Mutating a minibinder against a curculin-like lectin family protein

The target is a curculin-like lectin family protein from Pentapetalae.

Target sequence: MTDCNDTGKSSWPELVGINSQVAAHIIAKENPKVSVQIVKEGIMVTMDFRCDRVRVWVDKYGIVKMMPQIG

Starting binder sequence: SKLMQKVIDEIIKELKKELGKKFISDAARAFINIVRLNKGDEEKQIERLKDLLVGMFEASGIPDKYSDKEVRKMARVVLRVTKKVLKKYLGE

A model of the two together, with the target as the first chain:
Amino acid sequence: MTDCNDTGKSSWPELVGINSQVAAHIIAKENPKVSVQIVKEGIMVTMDFRCDRVRVWVDKYGIVKMMPQIG
Amino acid sequence: SKLMQKVIDEIIKELKKELGKKFISDAARAFINIVRLNKGDEEKQIERLKDLLVGMFEASGIPDKYSDKEVRKMARVVLRVTKKVLKKYLGE
């Protein structure tokens, strides 16, 4: 279930440390098959895996803290 | 850290000098990341930087201001400056 065949680009290590609004835009552009969720650190999320979702974990200043990736 | 922030600040300073004010500061960390992740593959570095710059312009509300050729030219400037600063401060 973690194998997302033909989903295109699946991770954005280059975006760690930049503004989350810019990151979200770039992710959506580079893989139009995913929905982007901005998630503040410390907020609980579901433990499921989805091939059509990228969670962008941000600090209180809106800066990307973790490599965005499909999941 | 403190050294990495100095690298970022210097890249921003040099890019503002070469490319003007419009489109530099918010993605300087991503410039560094792209160059480092694709070390040894200059064509891939340029292509990834071009794609990033396009995304930045779109996010900033100016999606069609520059042609593909102009953005690719900017990507080459970004690459040169980023490599220069990384070499100067980090020996890379």

All structures and outcomes here are computed predictions, and none has been tested experimentally.

The first candidate puts N33→R into the starting binder, our initial reference, and the result is a predicted loss. Binder N33, in helix 2, hydrogen bonds to the backbone of target E14 and V16 and rests against E14. With arginine, the binder can no longer be placed reliably. A short amide suits exposed backbone groups, and arginine is probably too long to reproduce that geometry.

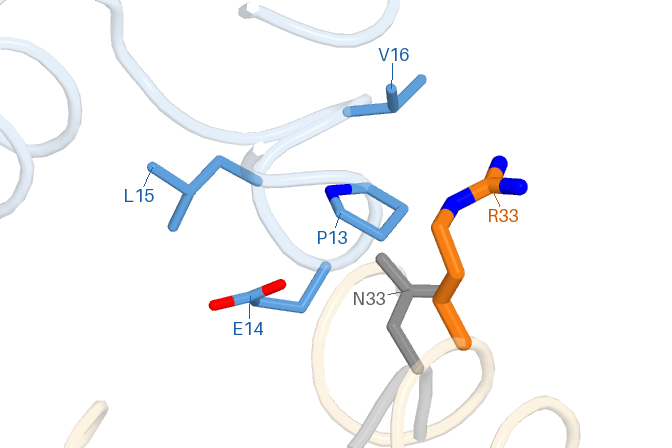
Binder N33→R, with the old side chain in gray, the new one in orange, and target P13, E14, L15 and V16 in blue. In every panel, a dashed line is a polar contact in that particular model; the description keeps to bonds found in a majority of the models.

I34→T, one position along helix 2, leaves the prediction about level. The binder's isoleucine lies against target E14, whereas threonine only grazes it. Threonine keeps the branched shape in a smaller, more polar form, which seems tolerable but brings no advantage, so the reference stays.

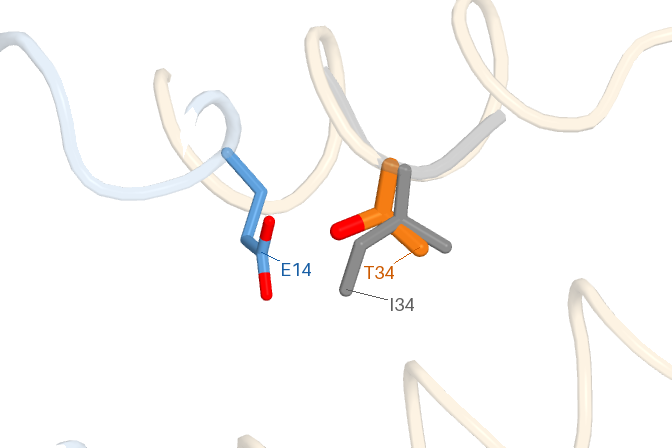
Binder I34→T beside target E14.

Y89→L makes no real difference to the prediction. This position is in binder helix 4, and neither tyrosine nor leucine keeps up a contact with the target. The mutation is not carried forward.

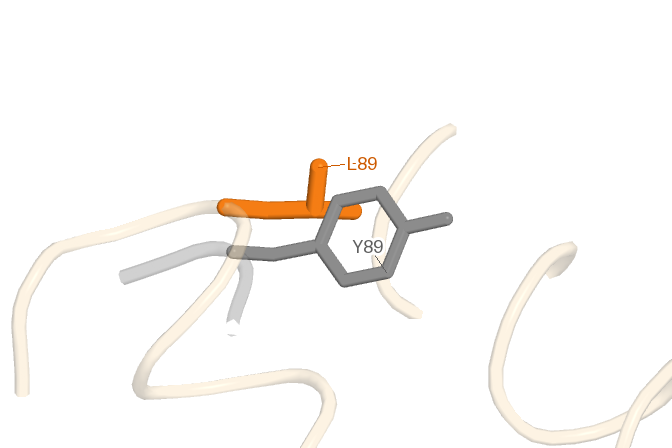
Binder Y89→L, with no target residue near enough to draw.

With I34→F, the candidate takes a predicted loss. Where isoleucine fitted against target E14, the phenylalanine version has no dependable binding arrangement. A plausible reading is that the rigid aromatic ring needs more room than this spot offers.

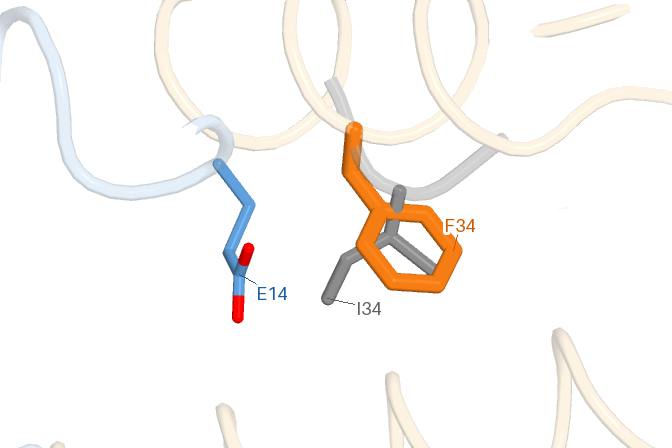
Binder I34→F and target E14.

I34→E also comes out as a predicted loss. The isoleucine contact with target E14 gives way to an uncertain placement of the whole binder. Glutamate would put a negative charge beside the target's own glutamate, so repulsion is a likely contributor.

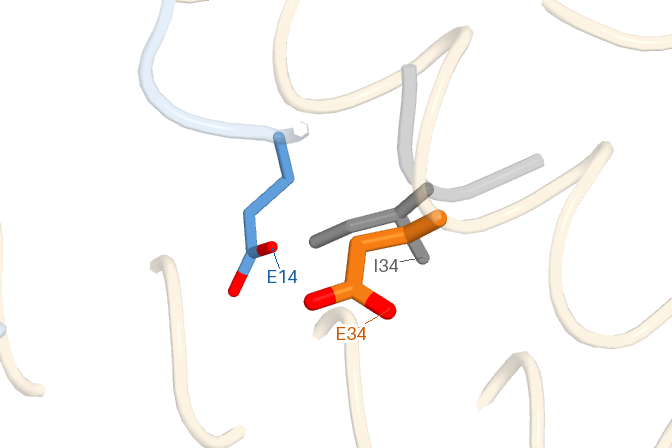
Binder I34→E next to target E14.

I34→V brings a predicted gain and becomes the reference. Valine sits against target E14 just as isoleucine does, so the contacts alone don't explain the difference. Taken together, the variants suggest a preference for a compact, nonpolar side chain. Valine is one carbon shorter than isoleucine, and it has roughly threonine's shape without the hydroxyl.

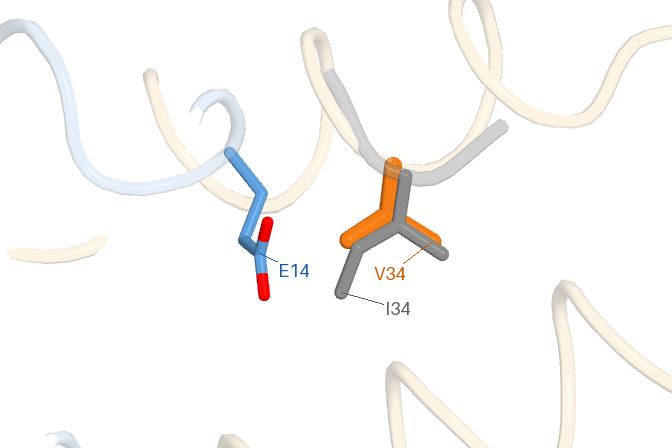
Binder I34→V shown with target E14.

The next candidate combines R29→P/M56→A for a predicted gain, and both mutations are carried forward. In binder helix 2, R29 touches target G17, while proline touches both G17 and I18. Its compact nonpolar ring may suit this loop, where glycine leaves the backbone accessible and isoleucine offers a greasy surface. In helix 3, binder position 56 only brushes target V22, whether as methionine or alanine. Because the mutations arrive together, neither can be given the credit.

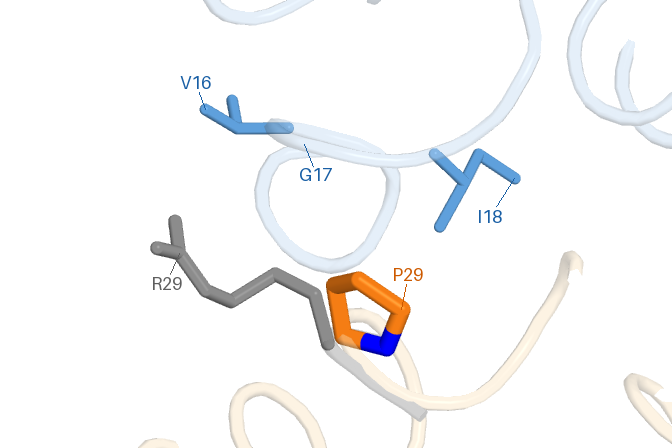
Binder R29→P with target V16, G17 and I18.

L52→V, in binder helix 3, produces a large predicted loss. Leucine makes only light contact with target E14, L15 and I26, yet with valine the complex is no longer modelled with confidence. Valine has less reach and is less comfortable in a helix, so it may leave a gap or disturb the binder's own packing. A lightly touching residue can still matter a great deal.

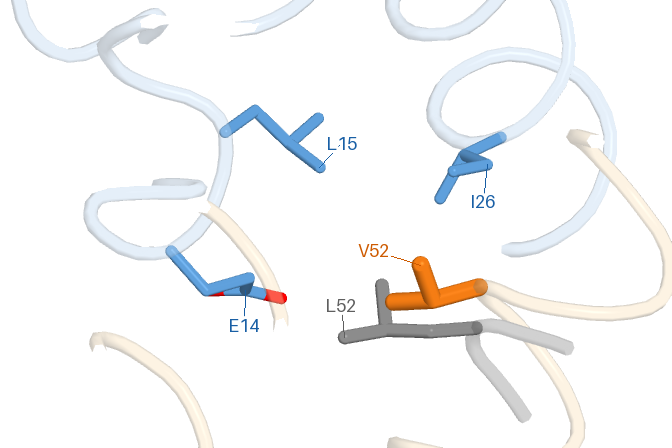
Binder L52→V near target E14, L15 and I26.

A large predicted loss follows from A56→P. Binder A56 just skims target V22, and the proline candidate has no trustworthy position on the target. Since both methionine and alanine are accommodated here, the likely problem is the backbone. Proline lacks the amide hydrogen needed for helical hydrogen bonding and could kink helix 3.

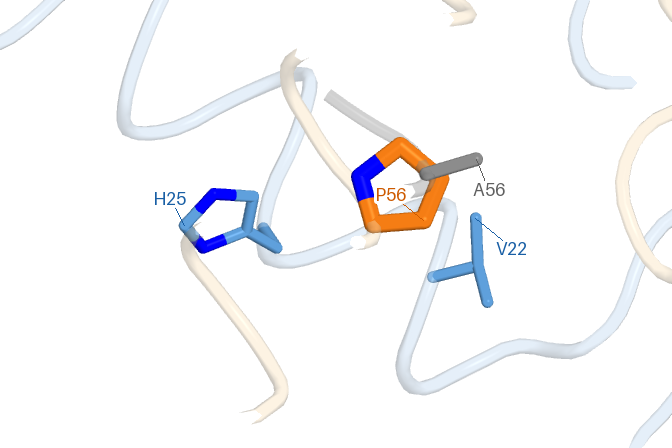
Binder A56→P with target V22 and H25.

E47→K, also in helix 3, gives a predicted gain and joins the reference. Neither residue has a lasting contact with the target, so there is no direct interaction to explain it. Swapping a negative charge for a positive one might help at longer range, since the neighboring binder R48 pairs with acidic target residues, but that is conjecture.

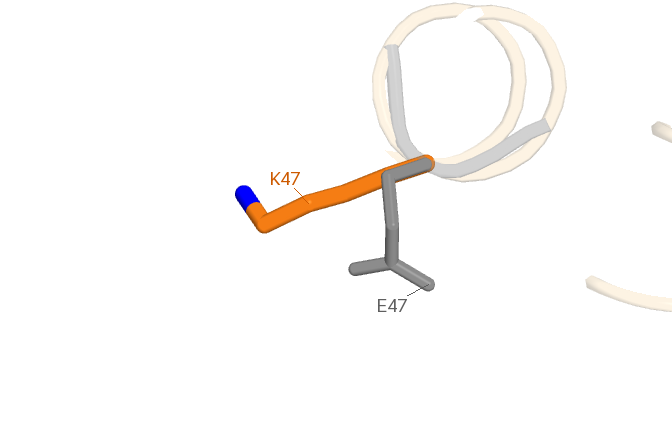
Binder E47→K, with no target residue within drawing distance.

For R72→K, the predicted outcome is essentially unchanged. The swap preserves the positive charge at a position in binder helix 4 that does not steadily engage the target before or after. The reference keeps its arginine.

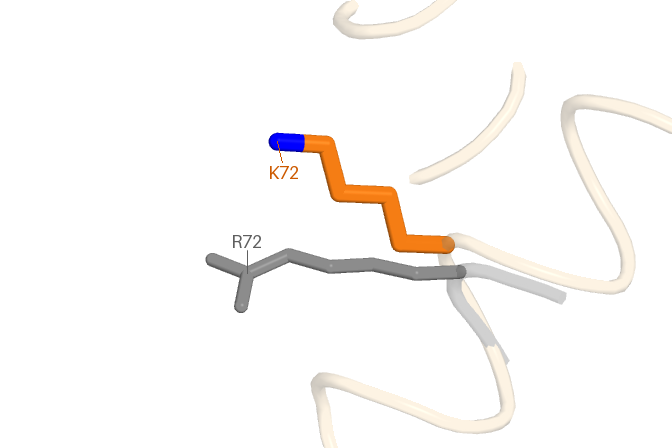
Binder R72→K, with no target residue close enough to appear.

Making R48→M in helix 3 leads to a large predicted loss. Binder R48 forms salt bridges with target E14 and E30, although it also lies near the like charge of target K9. Methionine still lies against E14, but it cannot form either bridge. The pairing with the glutamates appears to be worth much more than any relief from repulsion by K9.

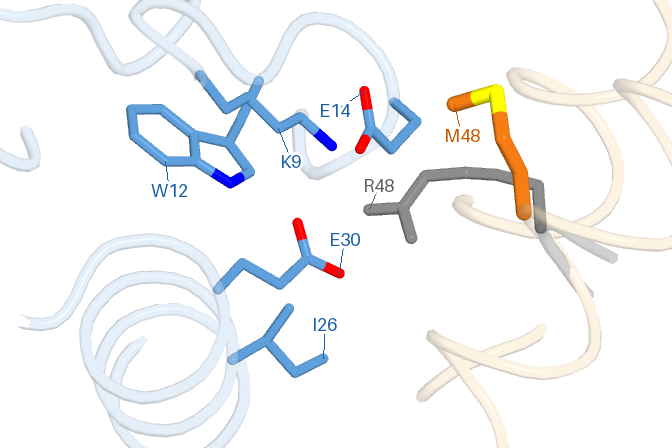
Binder R48→M among target K9, W12, E14, I26 and E30.

N33→F registers a large predicted loss. Phenylalanine's side chain cannot replace the hydrogen bonds from binder N33 to the backbone of target E14 and V16, and no convincing complex emerges. Both a long charged residue and an aromatic one fare worse here, which suggests that asparagine's size and its hydrogen bonding are needed together.

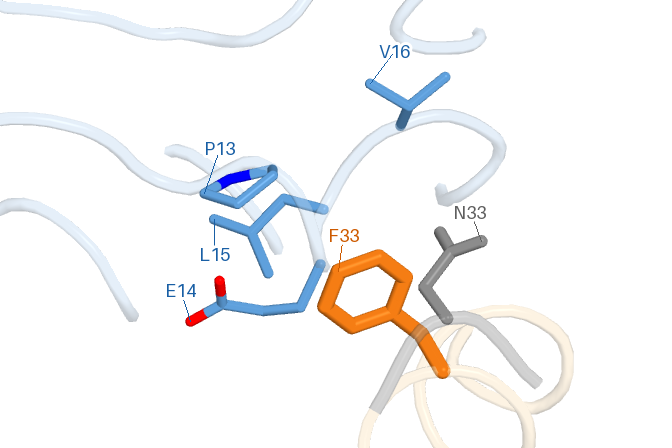
Binder N33→F alongside target P13, E14, L15 and V16.

The candidate carrying A59→Q shows a predicted loss. Binder A59, in helix 3, nestles against V22 and H25 on a target helix. Glutamine keeps those contacts and also reaches target Q21, so touching more of the target is no guarantee of improvement. Alanine may simply let the two helices approach more comfortably.

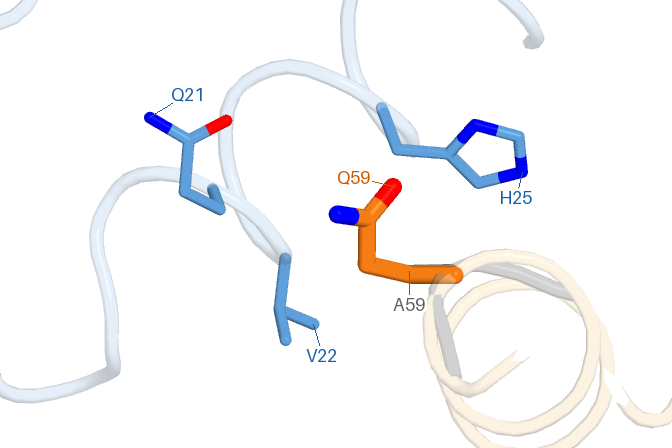
Binder A59→Q with target Q21, V22 and H25.

P29→K is about neutral in the prediction, and proline stays in the reference. The binder's new lysine retains the contact with target G17 but drops the one with I18. That suggests neither the proline ring nor its I18 contact is essential, and is another reason not to assign the earlier double mutation's gain to proline alone.

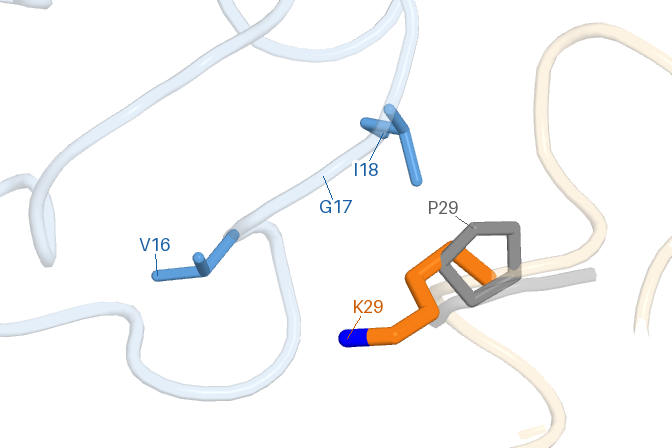
Binder P29→K beside target V16, G17 and I18.

A27→I, in binder helix 2, yields a predicted gain and is adopted as the reference. Alanine has only a glancing contact with target I18, and isoleucine lightly touches both I18 and V22. The clearer changes are elsewhere. Binder D26 gains a backbone-to-backbone hydrogen bond with target N19, binder R48 and L52 settle against target E14, and binder D51 is no longer close to the like charge of target E30. The larger nonpolar side chain may therefore help by adjusting how the whole binder sits.

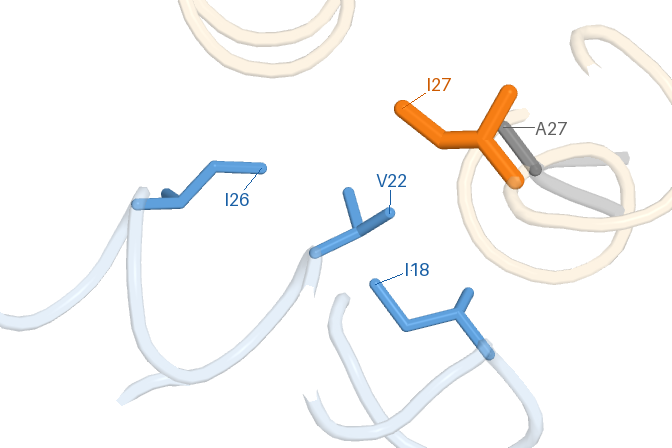
Binder A27→I near target I18, V22 and I26.

A59→V results in a predicted loss. Like glutamine, valine adds target Q21 to alanine's contacts with V22 and H25. Binder I27 now presses more closely on target I18 and V22, but binder D26 loses its hydrogen bond and its packing with target N19. Binder R48 also stops packing against target E14, and binder D51 is again near target E30. Extra bulk at position 59 seems to shift the binder, undoing much of the adjustment that accompanies I27.

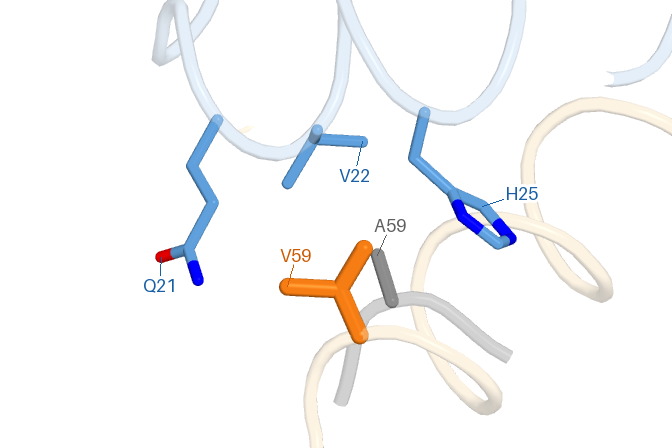
Binder A59→V facing target Q21, V22 and H25.

The best design overall is the reference carrying A27→I/R29→P/I34→V/E47→K/M56→A. It represents a large predicted gain over the starting binder, and its interface is modelled with confidence.

Final binder sequence: SKLMQKVIDEIIKELKKELGKKFISDIAPAFINVVRLNKGDEEKQIKRLKDLLVGAFEASGIPDKYSDKEVRKMARVVLRVTKKVLKKYLGE

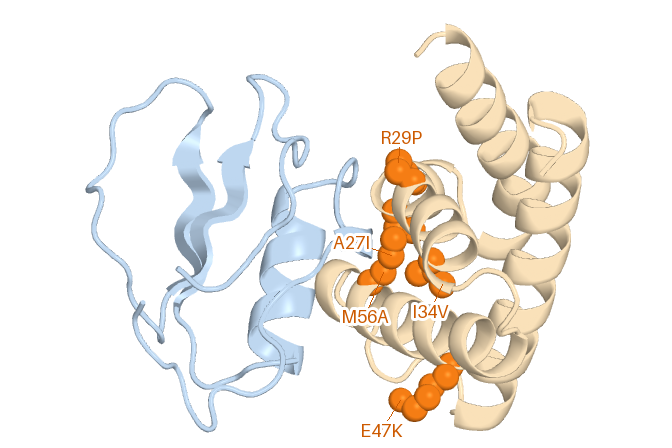
The whole final complex, with the target in pale blue, the binder in pale orange, and side chains that differ from the start as orange spheres.

The predictions favor a binder that surrounds target E14 using helices 2 and 3. Binder position 33 is best served by asparagine, hydrogen bonding to the backbone of target E14 and V16, and position 48 by arginine, bridging target E14 and E30. Nonpolar binder residues complete this patch: a compact valine at 34, L37 against target P13 and E14, and leucine at 52 against target E14 and I26.

Along the target loop from G17 to N19, the favored arrangement has isoleucine at binder position 27 and a backbone hydrogen bond from binder D26 to target N19, while binder position 29 accepts proline or lysine. Against the adjoining target helix, alanine is preferred at binder position 59. Binder E58 hydrogen bonds to target H25 and forms a salt bridge with target K29, although the roles of binder D26, L37 and E58 rest on modelled contacts alone. Lysine is favored over glutamate at binder position 47 despite having no steady target contact.

On the binder, the predictions argue against bulky replacements for N33, an aromatic or acidic residue at 34, removing the charge at 48, shortening L52 to valine, putting proline at 56, and enlarging A59.